Engineer: The target is a flavin reductase like domain-containing protein from Streptomyces.

Target sequence: MAAPSFPTDHTATTDFQQVMSGHAAGVAVVTASGAGIPTGLTVTSLTSFSSLPPSVCFNVRMTARSHSPIVEADSIGVHLLTARQRRIAEVFSSRAVDKFSGLDWSWDGSVPRLPGTLAYLLCLPVAVFGHHDHSLVVAEVKRIESQEGTPLIYLRRSLGWRLVTGNP

Starting binder sequence: MAEPRTAEELARRLLREARAAGHRRLRIYRGPNGSRWFEVFSSDGSDFVAVRLPDDLDPATWRFAERIVRDFVA

The predicted pose of the binder on its target:
Amino acid sequence: MAAPSFPTDHTATTDFQQVMSGHAAGVAVVTASGAGIPTGLTVTSLTSFSSLPPSVCFNVRMTARSHSPIVEADSIGVHLLTARQRRIAEVFSSRAVDKFSGLDWSWDGSVPRLPGTLAYLLCLPVAVFGHHDHSLVVAEVKRIESQEGTPLIYLRRSLGWRLVTGNP
Amino acid sequence: MAEPRTAEELARRLLREARAAGHRRLRIYRGPNGSRWFEVFSSDGSDFVAVRLPDDLDPATWRFAERIVRDFVA
């Protein structure tokens, strides 16, 4: 078998998934267009890559419908979601073919833009690293728009966590 | 000076560096909007890196592309 070198796929995969479910992550939606058709997907892998120049990175499975539009795009949109945007995250993580009908969105040049997000980053893909079935995309940030708000958090395979402050 | 002034000069530099390191699975191609990309695969083909070659060769931008390719081919 040409499988990965884990001791057993079932046991190693279960342990990996359980461990990673405890890693709190922000939630983003990445948007792009191909042949004028808007597409997008929810990612929990977004992180800053460098501050000079400003850049981010995220993972996309190569079989995702949005993979080619994103990695081939001249520009893409990266939307950091607020805690009130759980439904947006669910729409863009679904298998629905039409995710944009019924949403309030607009074109920013060739990039589909979702309003009301915690932040919107207009980005230019600059490097792609392929490993087995995923691409790691690095994109430079060309424009930033942000507002105050509480971020949407993904933790223990769940959305909608509340961030609270404690008094020591 | 050897600093590239065009995307073509950068591409030729990256090709020379990859070939000097022994890589043979590489190509330059154009994206949908005419942007140039440099792509190199690992020997077994399981990994790759693709880097956009900038039209305007601002130093930070072309050094990023060069560093990524250099690290991959080393």

Analyst: Every structure and every change in binding here is computed, not measured.

Engineer: Should W37Y/F48V/I68F go into the affinity-maturation round?

Analyst: No; it is predicted to undermine binding. In the starting binder, Trp37 on strand 2 rests against the target's Pro125, Val126 and Val128, Phe48 on strand 3 covers target Met62 and Val128 through Gly130, and Ile68 on helix 2 meets target Phe129. The candidate has no reliable pose. Shrinking two aromatics may cost hydrophobic contact, but the three effects can't be separated.

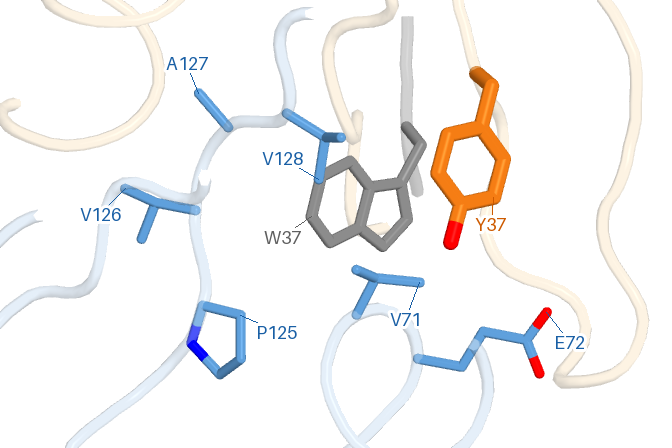
W37Y near target Pro125, Val126 and Val128, with the old side chain gray, the new one orange and target residues blue. Only one of the repeated predictions is pictured each time, with dashes for its possible hydrogen bonds; the description keeps to bonds found in a majority of the models.

Engineer: Does D47S leave the binder's affinity intact?

Analyst: Predicted affinity actually increases, so this becomes the best design so far. Both aspartate and serine at this strand 3 position hydrogen-bond to target His131. That doesn't explain the gain, though a neutral side chain may be cheaper to strip of water.

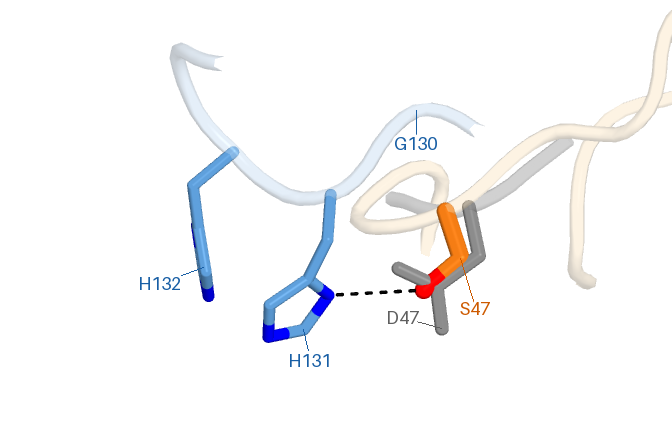
D47S beside target Gly130, His131 and His132.

Engineer: What does N33Q/S35P/R52S do to affinity?

Analyst: It lowers predicted affinity, leaving no trustworthy pose. The binder's Asn33 and Ser35 only graze the target, but its Arg52, on strand 3, forms a salt bridge with target Asp74, hydrogen-bonds to the backbone of Ala73 and Val126, and lies against Leu124. Serine lacks that reach and charge, and proline may also distort strand 2.

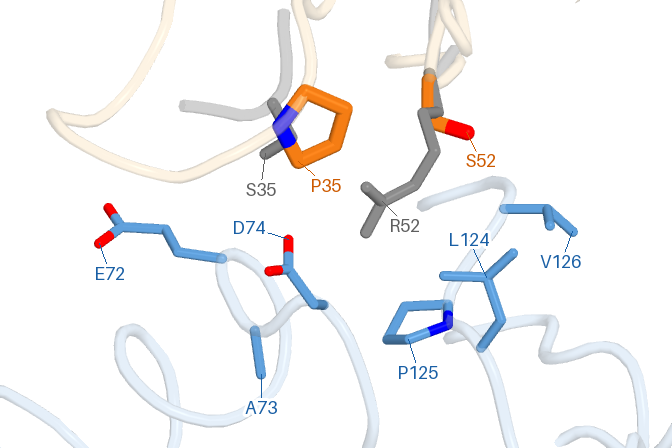
R52S and S35P near target Glu72, Asp74 and Val126.

Engineer: I'm worried S47Y/F48H/R52F might wreck binding. Should I be?

Analyst: Yes, binding is predicted to worsen sharply, with no dependable pose. The binder trades its small partner for target His131 for a bulky one, makes position 48 more polar, and gives up the charge facing target Asp74. Any of these could contribute.

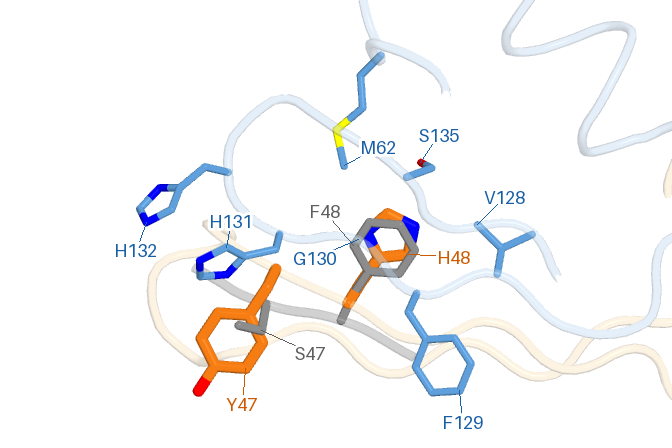
F48H and S47Y near target Met62, Phe129 and His131.

Engineer: Is S47D/F48R/R52K one for affinity maturation?

Analyst: No; it seems to weaken modelled binding, and the pose is uncertain. It undoes the earlier serine gain and puts a charge where the binder's Phe48 covered hydrophobic surface. Lysine keeps Arg52's charge, though with less hydrogen-bonding capacity.

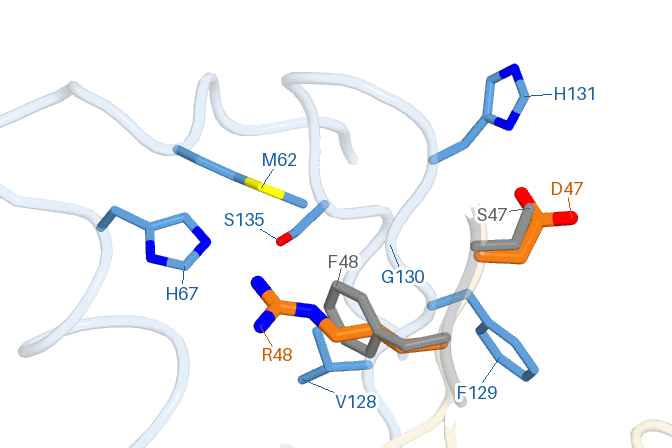
F48R and S47D near target Met62, Val128 and His131.

Engineer: Does affinity survive S46E?

Analyst: Yes, predicted affinity is intact. This binder loop residue keeps its backbone hydrogen bond to target His132, and glutamate adds packing and further hydrogen bonding there. That brings no clear benefit, so the best design so far keeps serine.

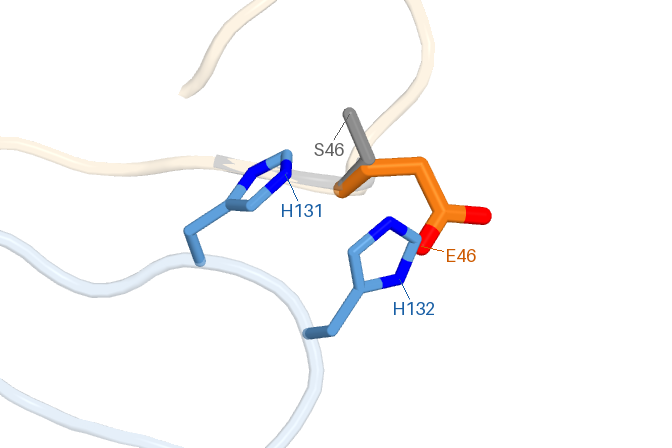
S46E beside target His131 and His132.

Engineer: How does V49W affect affinity?

Analyst: Not meaningfully; predicted affinity holds steady, and valine stays. Either side chain at this strand 3 position leans on target Phe129. With tryptophan, the binder's Phe48 loses touch with that ring, so one contact may simply offset another.

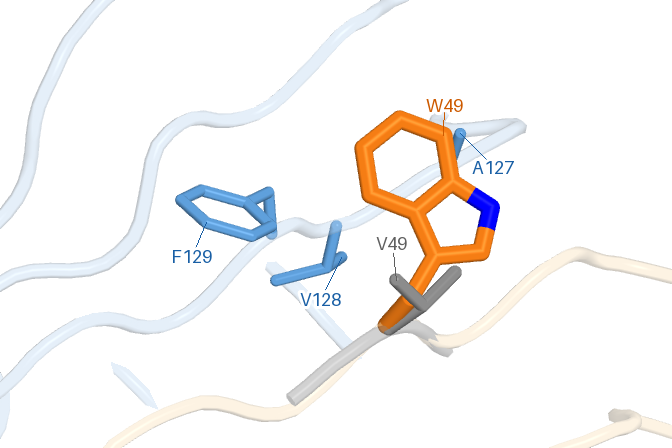
V49W beside target Ala127, Val128 and Phe129.

Engineer: Should I worry about S35E/A50I/V51A?

Analyst: Yes, binding is expected to worsen, and no clear pose emerges. The binder's Ala50 pairs backbone to backbone with target Val128, while its Val51 just brushes Val126. Isoleucine might crowd that pairing, or Glu35 might be repelled by target Glu72 and Asp74.

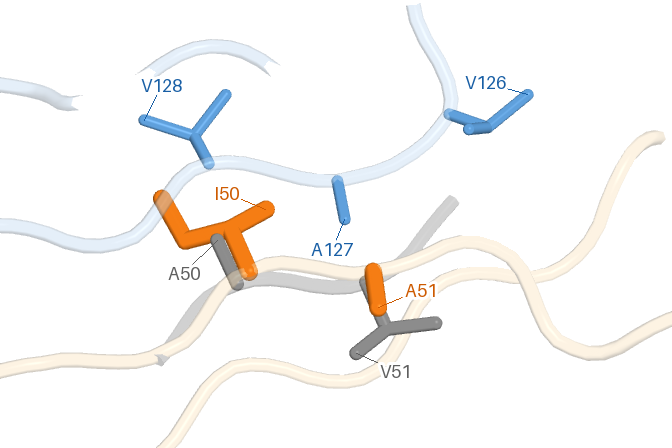
A50I and V51A along target Val126, Ala127 and Val128.

Engineer: Does F48Q/V49I/R52Y belong in the maturation round?

Analyst: No; it is predicted to undermine binding badly, with no credible pose. Isoleucine is a modest change beside target Phe129. The likelier causes are the binder's loss of the ring over target Met62 and of the salt bridge to Asp74.

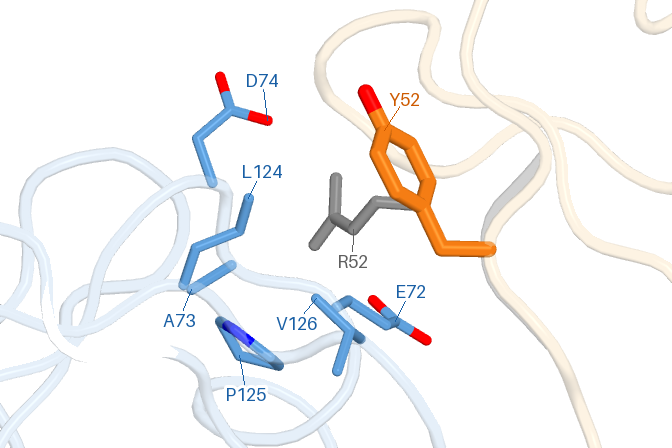
R52Y near target Asp74, Leu124 and Val126.

Engineer: Is affinity preserved with A50S/P54Q/F64M?

Analyst: More than preserved: predicted affinity rises greatly, making this the best design so far. The binder's Ser50 keeps the backbone bond to target Val128, and its loop residue Gln54 now skims Leu124. On helix 2, Phe64 had no steady contact in the previous best, whereas Met64 reaches target Val126.

Binder Ala60 also gains contact with target Pro53, and binder Ser35 bonds to Glu72's backbone, although binder Asp58 nears the like-charged target Glu140. Flexible methionine may help the helix settle, but no mutation can be credited alone.

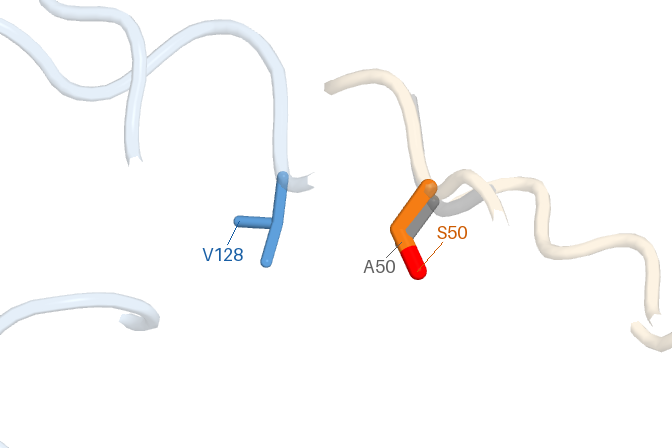
A50S beside target Val128.

Engineer: What happens to affinity with F48A/S50D/D58E?

Analyst: It falls steeply in the prediction. Binder positions 48 and 50 keep their backbone bonds, but Ala48 loses the packing on target Met62, Val128 and Gly130, and Asp50 brings a charge beside hydrophobic Val128. Binder Glu58 escapes target Glu140 but also leaves Pro53. Backbone pairing alone appears insufficient.

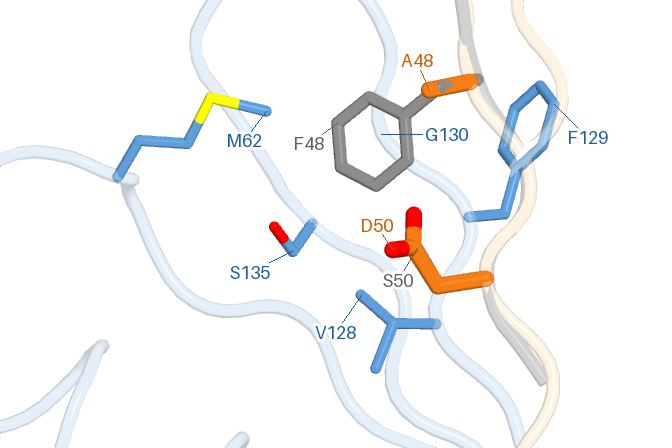
F48A and S50D near target Met62, Val128 and Gly130.

Engineer: Could G31L/S46E/A60D wreck binding?

Analyst: No, it should enhance predicted binding, and it becomes the best design so far. On the binder's strand 1, Leu31 packs against target Glu72, which glycine hardly reached. On helix 2, Asp60 touches target Leu52 as well as Pro53. Binder Asn33 gains hydrogen bonds to target Glu72 and Asp74 as Ser35 loses its own, and Asp58's unfavorable approach to the target disappears.

Binder Glu46 just keeps the backbone bond to target His132. Since S46E alone was neutral earlier, the other two mutations probably matter more.

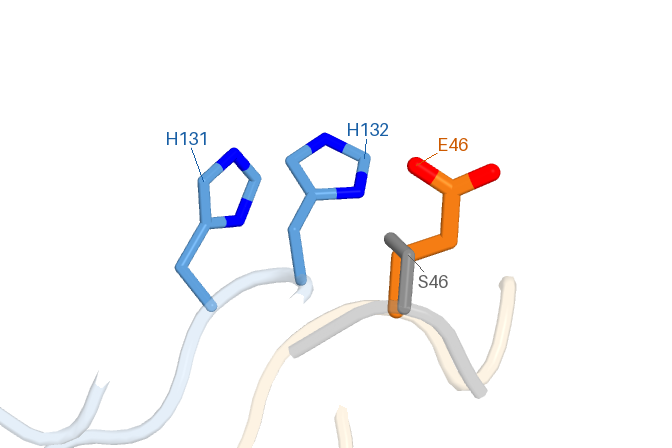
S46E next to target His131 and His132.

Engineer: Should R52F/T61E/M64L go forward to maturation?

Analyst: No; modelled binding suffers severely, and the pose is unresolved. Besides removing the binder's Arg52 salt bridge, it replaces Thr61, which hydrogen-bonds to target Glu140, with a potentially repelling acid. Leucine may also fit less well than Met64, which by now rests on target Phe49 and Pro53.

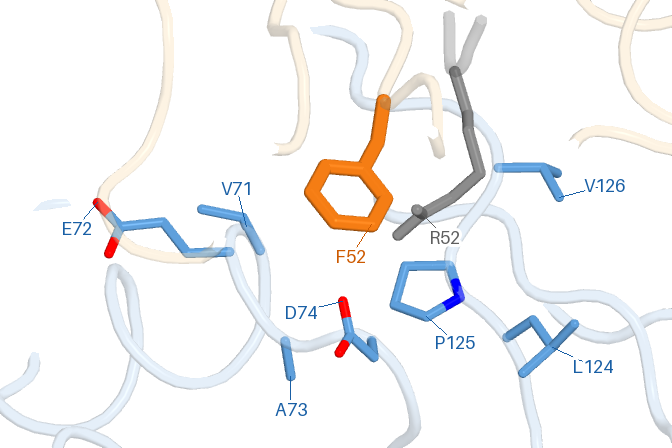
R52F near target Ala73, Asp74 and Val126.

Engineer: Does R12A leave affinity intact?

Analyst: Yes, in the prediction. Neither side chain at this helix 1 position makes steady target contact. Binder Trp37 slips off target Pro125 without apparent cost. The mutation isn't carried forward.

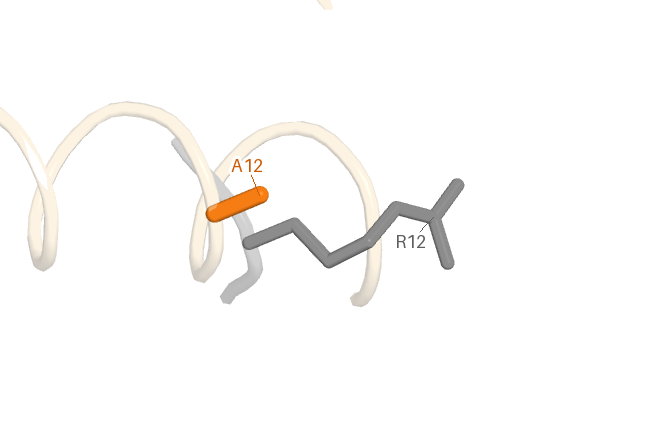
R12A, with no target residue close enough to be drawn.

Engineer: What does T61R do to affinity?

Analyst: It lowers predicted affinity greatly, despite a new salt bridge to target Glu140. Binder position 61 loses its packing on target Val126 and Glu140, and neighboring Asp60 comes away from target Leu52 and Pro53. The long arginine probably displaces helix 2, costing more than the charge pair returns.

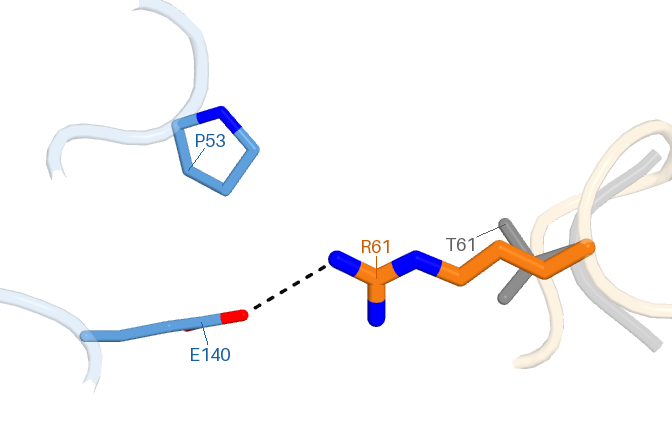
T61R near target Pro53 and Glu140, with the old binder laid onto the new pose.

Engineer: I'm worried T61S might hurt binding. Should I be?

Analyst: No, it seems to leave predicted binding alone, and threonine stays. The binder's serine gives up packing on target Val126 and Glu140 but keeps the hydrogen bond to Glu140. That suggests small size and a hydroxyl matter more here than threonine's methyl group.

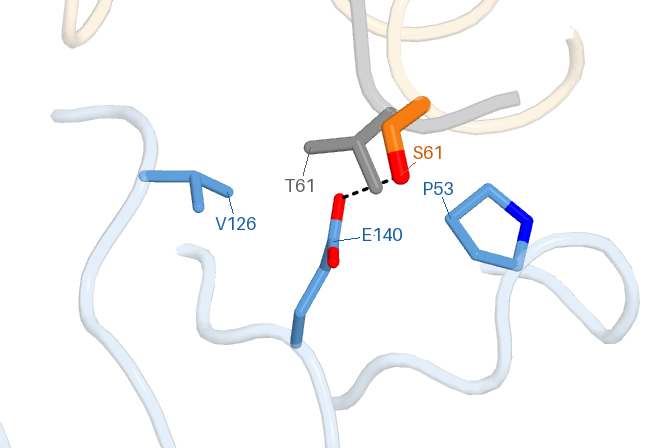
T61S near target Pro53, Val126 and Glu140.

Engineer: Which design comes out best overall?

Analyst: The one combining D47S, A50S/P54Q/F64M and G31L/S46E/A60D. It is predicted to bind far better than the start, with a confidently modelled interface.

Final binder sequence: MAEPRTAEELARRLLREARAAGHRRLRIYRLPNGSRWFEVFSSDGESFVSVRLQDDLDPDTWRMAERIVRDFVA

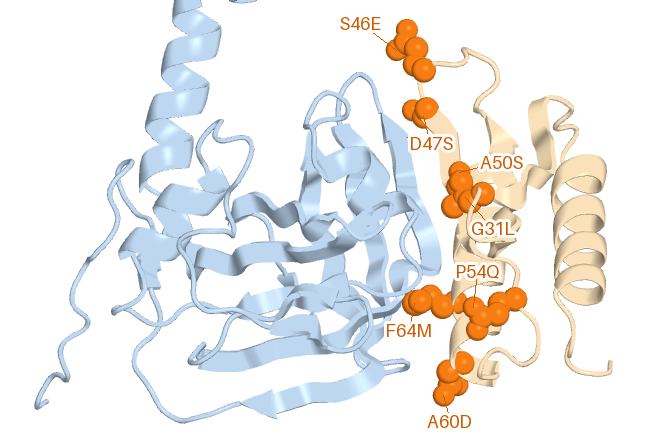
The whole final complex, with the target pale blue, the binder pale orange and side chains that differ from the start as orange spheres.

Engineer: So what does this target want from a binder?

Analyst: The predictions favor a binder strand whose backbone pairs with target Val126, Val128, Gly130 and His132. Along it, they favor serine at binder position 47 for target His131, phenylalanine at 48 over Met62, a small residue at 50, and arginine at 52 for Asp74. Every candidate replacing binder Phe48 or Arg52 fares worse, though always with other mutations present.

Around that strand, the best design has Trp37 covering target Pro125 through Val128, Leu31 and Asn33 at the target's Glu72 and Asp74, and Asp60 and Met64 against target Pro53. Binder position 61 appears to need a small hydroxyl side chain for target Glu140, while positions 12, 46 and 49 tolerate the changes tried.

The predictions argue against a long side chain at 61, even one offering a salt bridge, and less certainly against stripping the binder's aromatic cover or placing charges on the target's hydrophobic strand.